# Side-chain swaps in a minibinder against a DUF2218 domain-containing protein

The target is a DUF2218 domain-containing protein from Alphaproteobacteria.

Target sequence: MARSEARVAIESPARYLGQLCKHFAHRLPVTQEPGHGAIAFPMGLCLLEAEGGVLLLRAEAEDAAALEQVQEVVSRHLMRFSFRTPPEIAWVALGAA

Starting binder sequence: SEEELRAWILEKAQKFLELARKGSAEARAKHEKETLKEMKKRFTKLYGEKVAKMTNKEFLKNEFVPRFLN

This is the structural model for those sequences.
């Protein structure tokens, strides 16, 4: 399994967490709780946490190619939703867990 | 049909979520690998033999994501 994380400094992180979860819930399994979310893809998983001006994104997939697509899909939608004040999104590879 | 494909995709993603909660890393990886292989076969039947010629990276980027996750 390949894993990565992005700690996104953004205003109203819970709102963007909600937008991301709502968008994907029409076609994928999504769980959402206050400040937490999970989006399940057939090729991976994205966990979301919102706390203190940060949207924390954690991606997991079978290999680097699948992980890249999970990252790209989530990043593209976050950028689309945040177009007025786009954040920096930097994914950092995590060790095996 | 596309509707059957969407239902199958949802089923496989739900199974992945279960394995993420209770499965080993090996079980999750095996499930994803098998799912991607079968998904590519199903896309080939619906959208043509061009899909069968793609690498997994090309397939995810050019067929799966644009059609299902755009």
């Amino acid at each position: 399994m390949a894993r990565s994380e992005a700690r996104v400094a953004i205003e109203s992180p819970a709102r963007y967490l909600g937008q991301l979860c709502k968008h994907f819930a029409h076609r994928l399994p999504v769980t959402q709780e206050p400040g937490h979310g999970a989006i399940a893809f057939p090729m991976g998983l994205c966990l979301l946490e919102a706390e203190g001006g940060v949207l924390l994104l954690r991606a997991e997939a079978e290999d680097a190619a699948a992980l890249e697509q999970v990252q790209e899909v989530v990043s593209r939608h976050l950028m689309r939703f945040s177009f007025r004040t786009p954040p920096e999104i930097a994914w950092v590879a995590l060790g095996a867990a | 049909s596309e509707e059957e494909l969407r239902a199958w995709i949802l089923e496989k993603a739900q199974k992945f979520l279960e394995l993420a909660r209770k499965g080993s890393a090996e079980a999750r990886a095996k499930h994803e690998k098998e799912t991607l292989k079968e998904m590519k076969k199903r896309f080939t039947k619906l959208y043509g033999e061009k899909v069968a010629k793609m690498t997994n990276k090309e397939f995810l980027k050019n067929e799966f994501v644009p059609r299902f996750l755009n």

All structures here are computed models, and the binding outcomes are predicted from them rather than measured.

## 1. Phe68 to Glu

The first candidate models Phe68 to Glu, in the binder's fourth helix, and it appears to impair binding severely. In the parent, meaning the best design so far, Phe68 hydrogen-bonds through its backbone to target Arg27. With glutamate, the binder cannot be placed reliably on the target. Glutamate has the same backbone groups, so the trouble may be that the ring supports the binder's own structure.

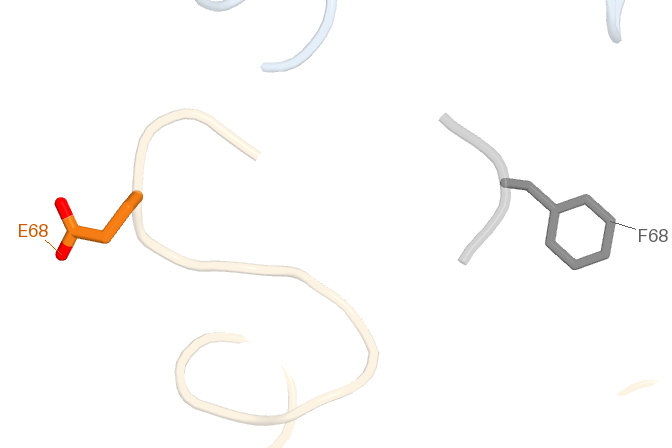
Phe68 to Glu is overlaid on the parent's pose, with the old side chain gray, the new one orange, and no target residue (blue in close-ups) near enough to draw. Here and below, any dashes link polar atoms that lie close in one sampled model; only those that persist from model to model count as bonds in the text.

## 2. Val65 to Trp

Taken alone, Val65 to Trp is predicted to bind less tightly than the parent. Both side chains rest on target Val73 from the fourth helix, but binder residues Lys57, Leu60 and Leu69 lose their packing against target Ala65, Met43 and Val73, respectively. The bulky indole probably pushes its neighbors off the surface. Valine stays.

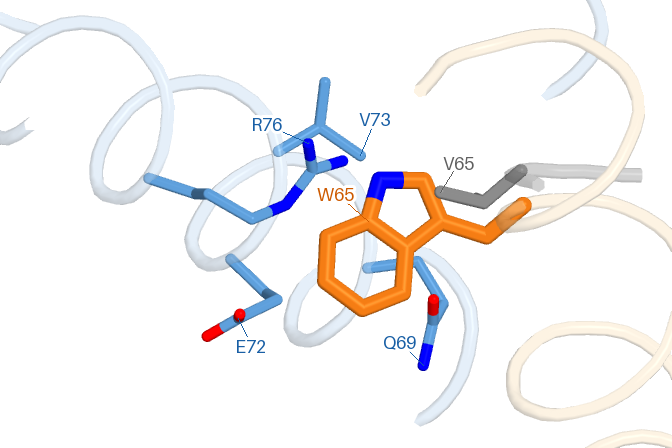
Val65 to Trp is shown with target Gln69, Glu72, Val73 and Arg76.

## 3. Asn70 to Thr

Should Asn70 to Thr be adopted at the binder's C-terminus, the target is expected to be held far more weakly. The parent's Asn70 uses its backbone to hydrogen-bond to target Arg27, whereas the candidate has no dependable binding arrangement. Threonine branches close to the backbone and may restrict the shape of the tail, though the contacts cannot confirm this.

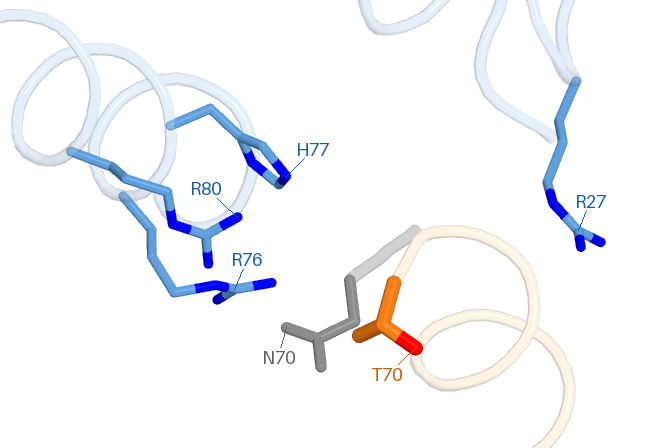
Asn70 to Thr appears beside target Arg27, Arg76, His77 and Arg80.

## 4. Ala29 to Arg and Leu69 to Asn

With Ala29 to Arg in the second helix and Leu69 to Asn in the tail, predicted binding suffers greatly. In the parent, Ala29 touches target Met1, and Leu69 sits against a hydrophobic patch of target Leu28, Phe41 and Val73. The candidate yields no trustworthy complex. A polar amide on that patch is a plausible cause, but the two swaps arrive together and neither can be singled out.

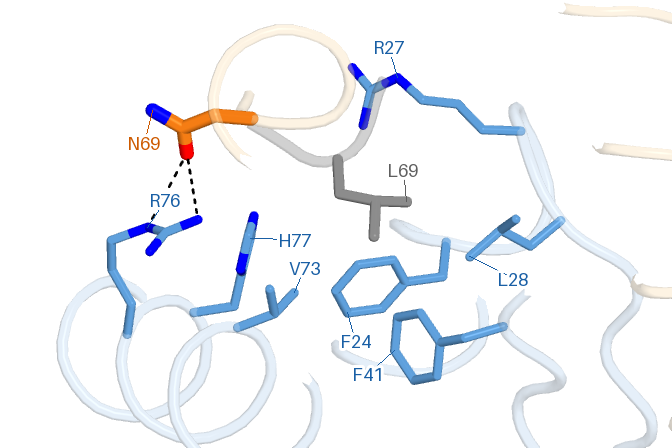
Leu69 to Asn is shown among target residues including Leu28, Phe41 and Val73.

## 5. Lys61 to Leu and Phe64 to Val

Modeled here are Lys61 to Leu and Phe64 to Val, both in the fourth helix, and together they appear to weaken binding. Leu61 packs against target Gln69, which the lysine only grazes. However, Phe64 covers target Pro42 and Met43, while the smaller valine hardly reaches Pro42.

Elsewhere, binder Leu17 gains target Pro29, binder Leu69 gains target Pro42 and Met43, and binder Ala13 loses target Phe41 and Pro42. Losing the ring may outweigh the new packing, although neither swap is tested alone.

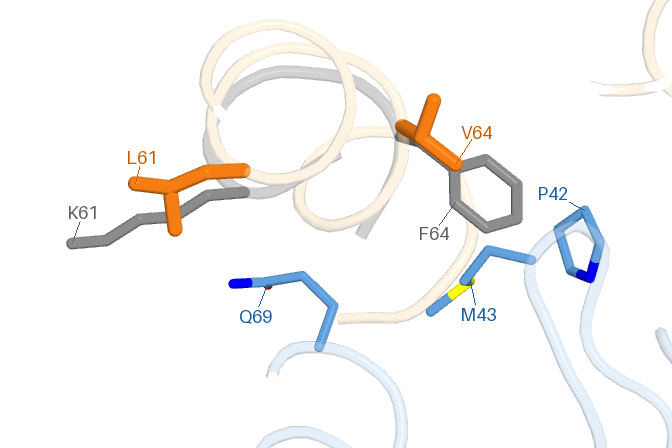
Phe64 to Val and Lys61 to Leu appear with target Pro42, Met43 and Gln69.

## 6. Leu69 to Asp

On its own, Leu69 to Asp is predicted to bind far less tightly than the parent. Leucine's packing against target Leu28, Phe41 and Val73 gives way to a model with no settled position for the binder. Burying a carboxylate strips it of water, and these nonpolar side chains offer nothing in return, which probably explains the loss.

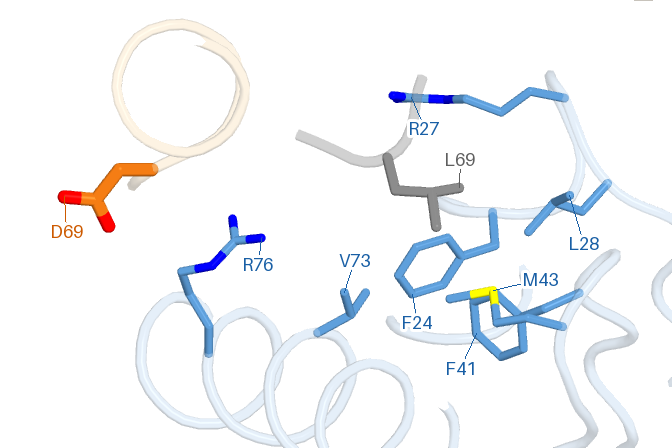
Leu69 to Asp is overlaid on the parent's pose near target residues including Leu28, Phe41 and Val73.

## 7. Ala29 to Trp

If Ala29 to Trp is adopted, the modeled hold on the target weakens. Tryptophan touches target Met1, as alanine does, so the extra bulk brings no new partner. The backbone hydrogen bond from binder Asn70 to target Arg27 also disappears, but these contacts do not clearly explain the decline.

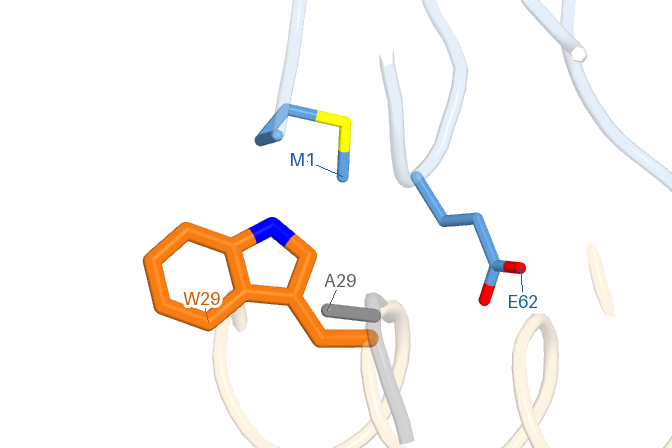
Ala29 to Trp is shown with target Met1 and Glu62.

## 8. Leu69 to Glu

As for Leu69 to Glu, predicted binding suffers heavily. Glutamate is one methylene longer than aspartate, yet again no reliable complex emerges. Every candidate with a polar residue here fares much worse, which suggests that target Leu28, Phe41 and Val73 need a hydrophobic partner like the parent's leucine.

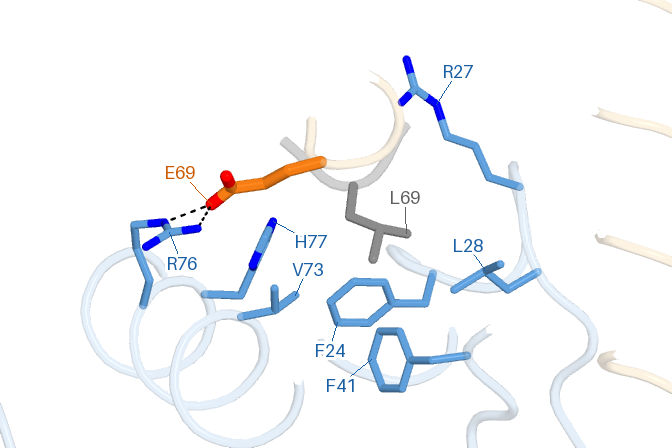
Leu69 to Glu appears among target residues including Phe24, Leu28, Phe41 and Val73.

## 9. Gln14 to Ile and Arg28 to Lys

This candidate models Gln14 to Ile in the first helix and Arg28 to Lys in the second, and the pair appears to impair binding. Isoleucine keeps glutamine's contact with target Pro29, and lysine keeps arginine's salt bridge to target Glu60. The unchanged partners leave the result unexplained, and either swap could be responsible. The starting design remains the parent.

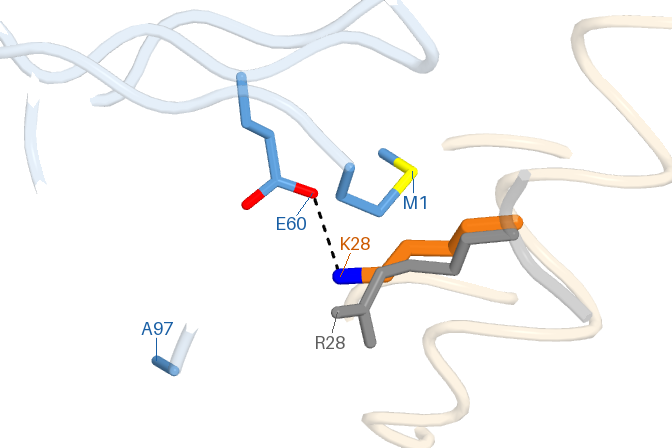
Arg28 to Lys is shown with target Met1, Glu60 and Ala97.

## 10. Lys57 to Arg

Taken alone, Lys57 to Arg in the fourth helix is predicted to bind far more tightly than the parent. Both residues lie against target Ala65 and form a salt bridge with target Glu68. Arginine's flat guanidinium group may meet the carboxylate with better geometry, though the contacts alone do not account for so large a gain.

The backbone bond from binder Asn70 to target Arg27 is lost, so it seems dispensable. This candidate becomes the parent.

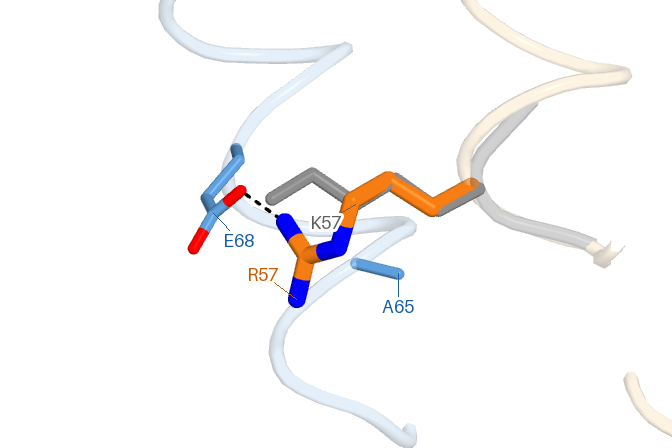
Lys57 to Arg appears with target Ala65 and Glu68.

## 11. Asn70 to Ser

Should Asn70 to Ser be adopted, the target is expected to be held about equally tightly. In the current parent, Asn70 only brushes target His23, Arg76, His77 and Arg80. Ser70 hydrogen-bonds through its backbone to target His77, but a bond at a chain end may merely replace one to water. The swap is not carried forward from this candidate.

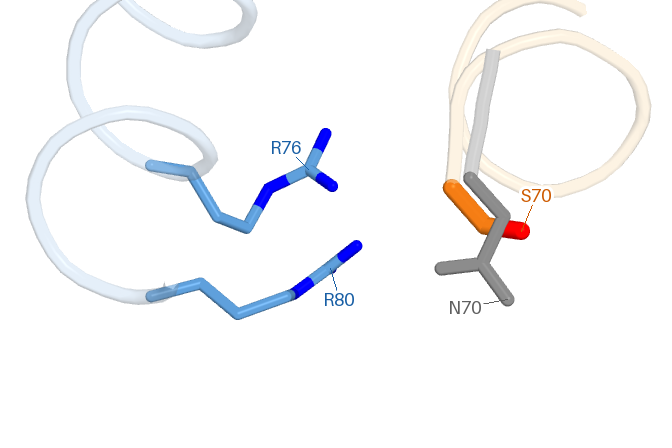
Asn70 to Ser is shown beside target Arg76 and Arg80.

## 12. Ala13 to Glu

With Ala13 to Glu in the first helix, computed binding suffers sharply. Alanine's methyl group nestles among target Pro29, Ala40, Phe41 and Pro42. Glutamate meets the same residues, probably forcing both bulk and charge into a snug nonpolar site. Binder Ile9 loses target Pro42. Binder Leu17 gains target Pro29 and binder Arg28 gains a salt bridge to target Glu60, but these evidently do not compensate.

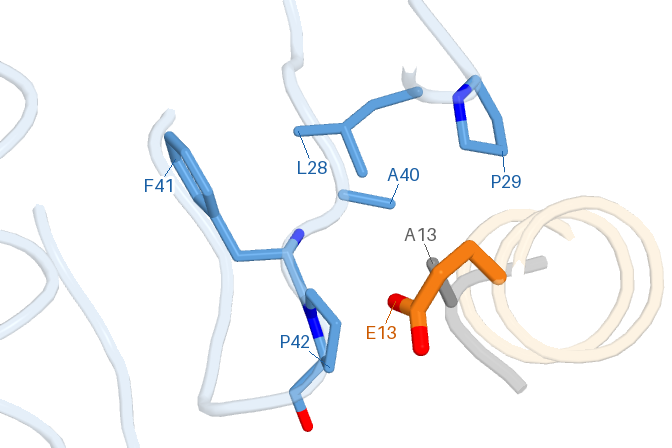
Ala13 to Glu appears with target Leu28, Pro29, Ala40, Phe41 and Pro42.

## 13. Ala20 to Tyr and Asn70 to Ser

Modeled in this case are Ala20 to Tyr in the first helix and Asn70 to Ser in the tail, and they appear to enhance binding. Alanine scarcely reaches target Leu45, whereas tyrosine lies against target Met1, Leu45 and Glu60 and hydrogen-bonds to that glutamate. The backbone of Ser70 again bonds to target His77. Binder His31 gains a hydrogen bond to the backbone of target Pro42, while binder Ala13 loses target Ala40.

Since serine alone makes little difference on the same parent, tyrosine probably supplies the gain by filling unused space. Both swaps pass into the new parent.

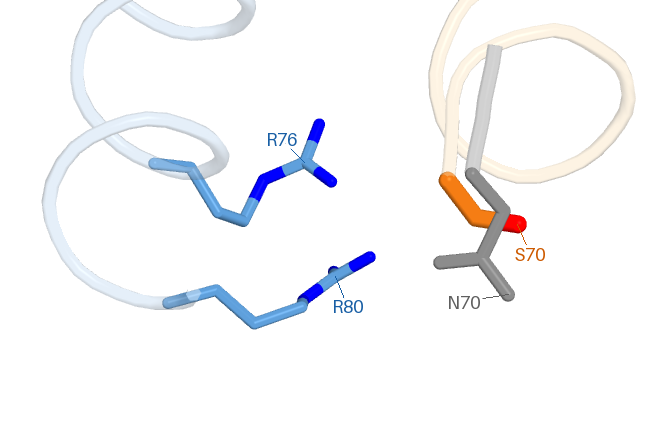
Asn70 to Ser, one swap of the pair, is shown with target Arg76 and Arg80.

## 14. Phe16 to Asn

By itself, Phe16 to Asn in the first helix is predicted to bind more tightly than the parent. Phenylalanine spreads over target Met1, Pro42, Met43, Gly44 and Leu45. Asparagine instead hydrogen-bonds to the backbone of target Phe41 and Gly44, suggesting that this stretch of main chain is better served by a small amide than by a covering ring.

Binder Leu17 gains target Thr31, and binder Tyr20 gains target Leu47. Target Glu60 trades its contacts with that tyrosine for a salt bridge with binder Arg28, and binder His31 loses its bond to target Pro42. These shifts may also contribute. The candidate becomes the parent.

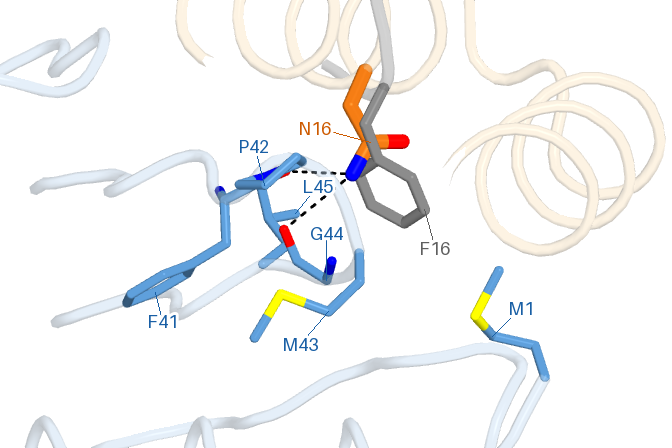
Phe16 to Asn appears with target Met1 and the stretch from Phe41 through Leu45.

## 15. Ala29 to Met

If Ala29 to Met is adopted, the predicted hold on the target stays about the same. Alanine now touches target Glu62, and methionine adds target Met1. Binder Lys33 gains Glu62 on the target, but binder Glu32 loses target Met1, so the changes may simply cancel. The parent keeps alanine.

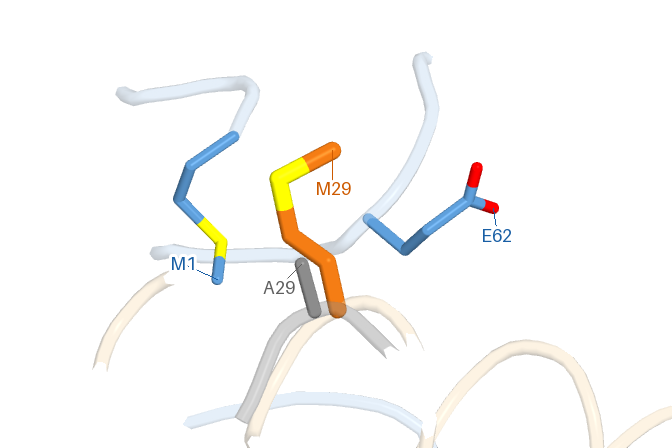
Ala29 to Met is shown with target Met1 and Glu62.

## 16. Leu36 to His

As for Leu36 to His in the second helix, modeled binding suffers. Leucine rests against target Asp63, while histidine finds no lasting partner on the target. Binder Leu17, Ala29 and Glu32 lose target Thr31, Glu62 and Met1, respectively, although binder Ala13 regains target Ala40. The flatter, more polar ring may unsettle how the helices sit, and the swap is dropped.

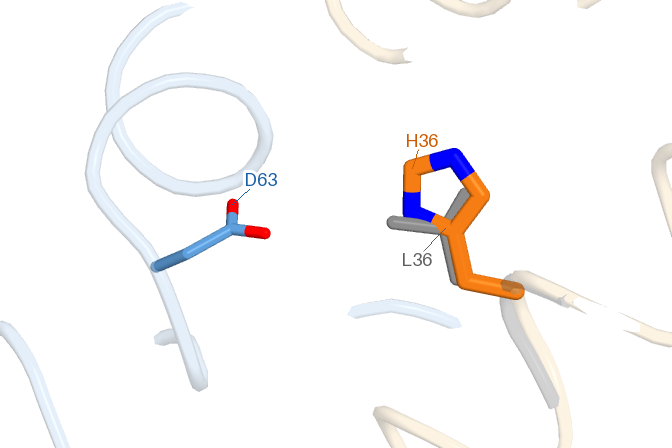
Leu36 to His appears beside target Asp63.

## The best design and what this target wants

Candidate 14 is the best of the series and is predicted to bind far better than the starting design. It carries Phe16 to Asn, Ala20 to Tyr, Lys57 to Arg and Asn70 to Ser, and its interface is modeled with confidence.

Final binder sequence: SEEELRAWILEKAQKNLELYRKGSAEARAKHEKETLKEMKKRFTKLYGEKVAKMTNREFLKNEFVPRFLS

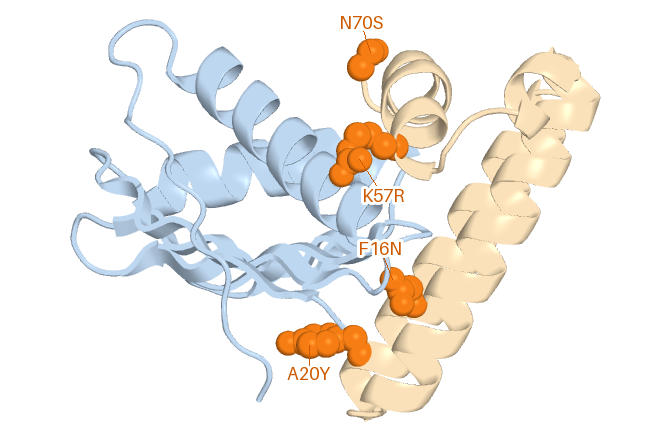
The whole final complex is shown with the target pale blue, the binder pale orange, and the side chains that differ from the start as orange spheres.

The predictions favor a closely fitted nonpolar center. On the binder, this means a small alanine at 13 against target Pro29, Phe41 and Pro42, a leucine at 69 against target Leu28, Phe41 and Val73, and a compact valine at 65. Leucine is preferred to histidine at 36. Paired swaps also suggest keeping binder Phe64 over target Pro42 and Met43, and using a large aromatic residue at 20 to reach target Leu45 and Leu47.

Polar groups are favored where they have specific partners. Binder Arg57 pairs with target Glu68 and gives the largest predicted gain, while binder Asn16 meets the backbone of target Phe41 and Gly44. Binder Arg28 pairs with target Glu60, though its contribution is never isolated.

The predictions argue against acidic residues at binder positions 13, 68 and 69, tryptophan at 29 or 65, and threonine at 70. Methionine at 29 and serine at 70 are tolerated, but neither brings a predicted benefit on its own.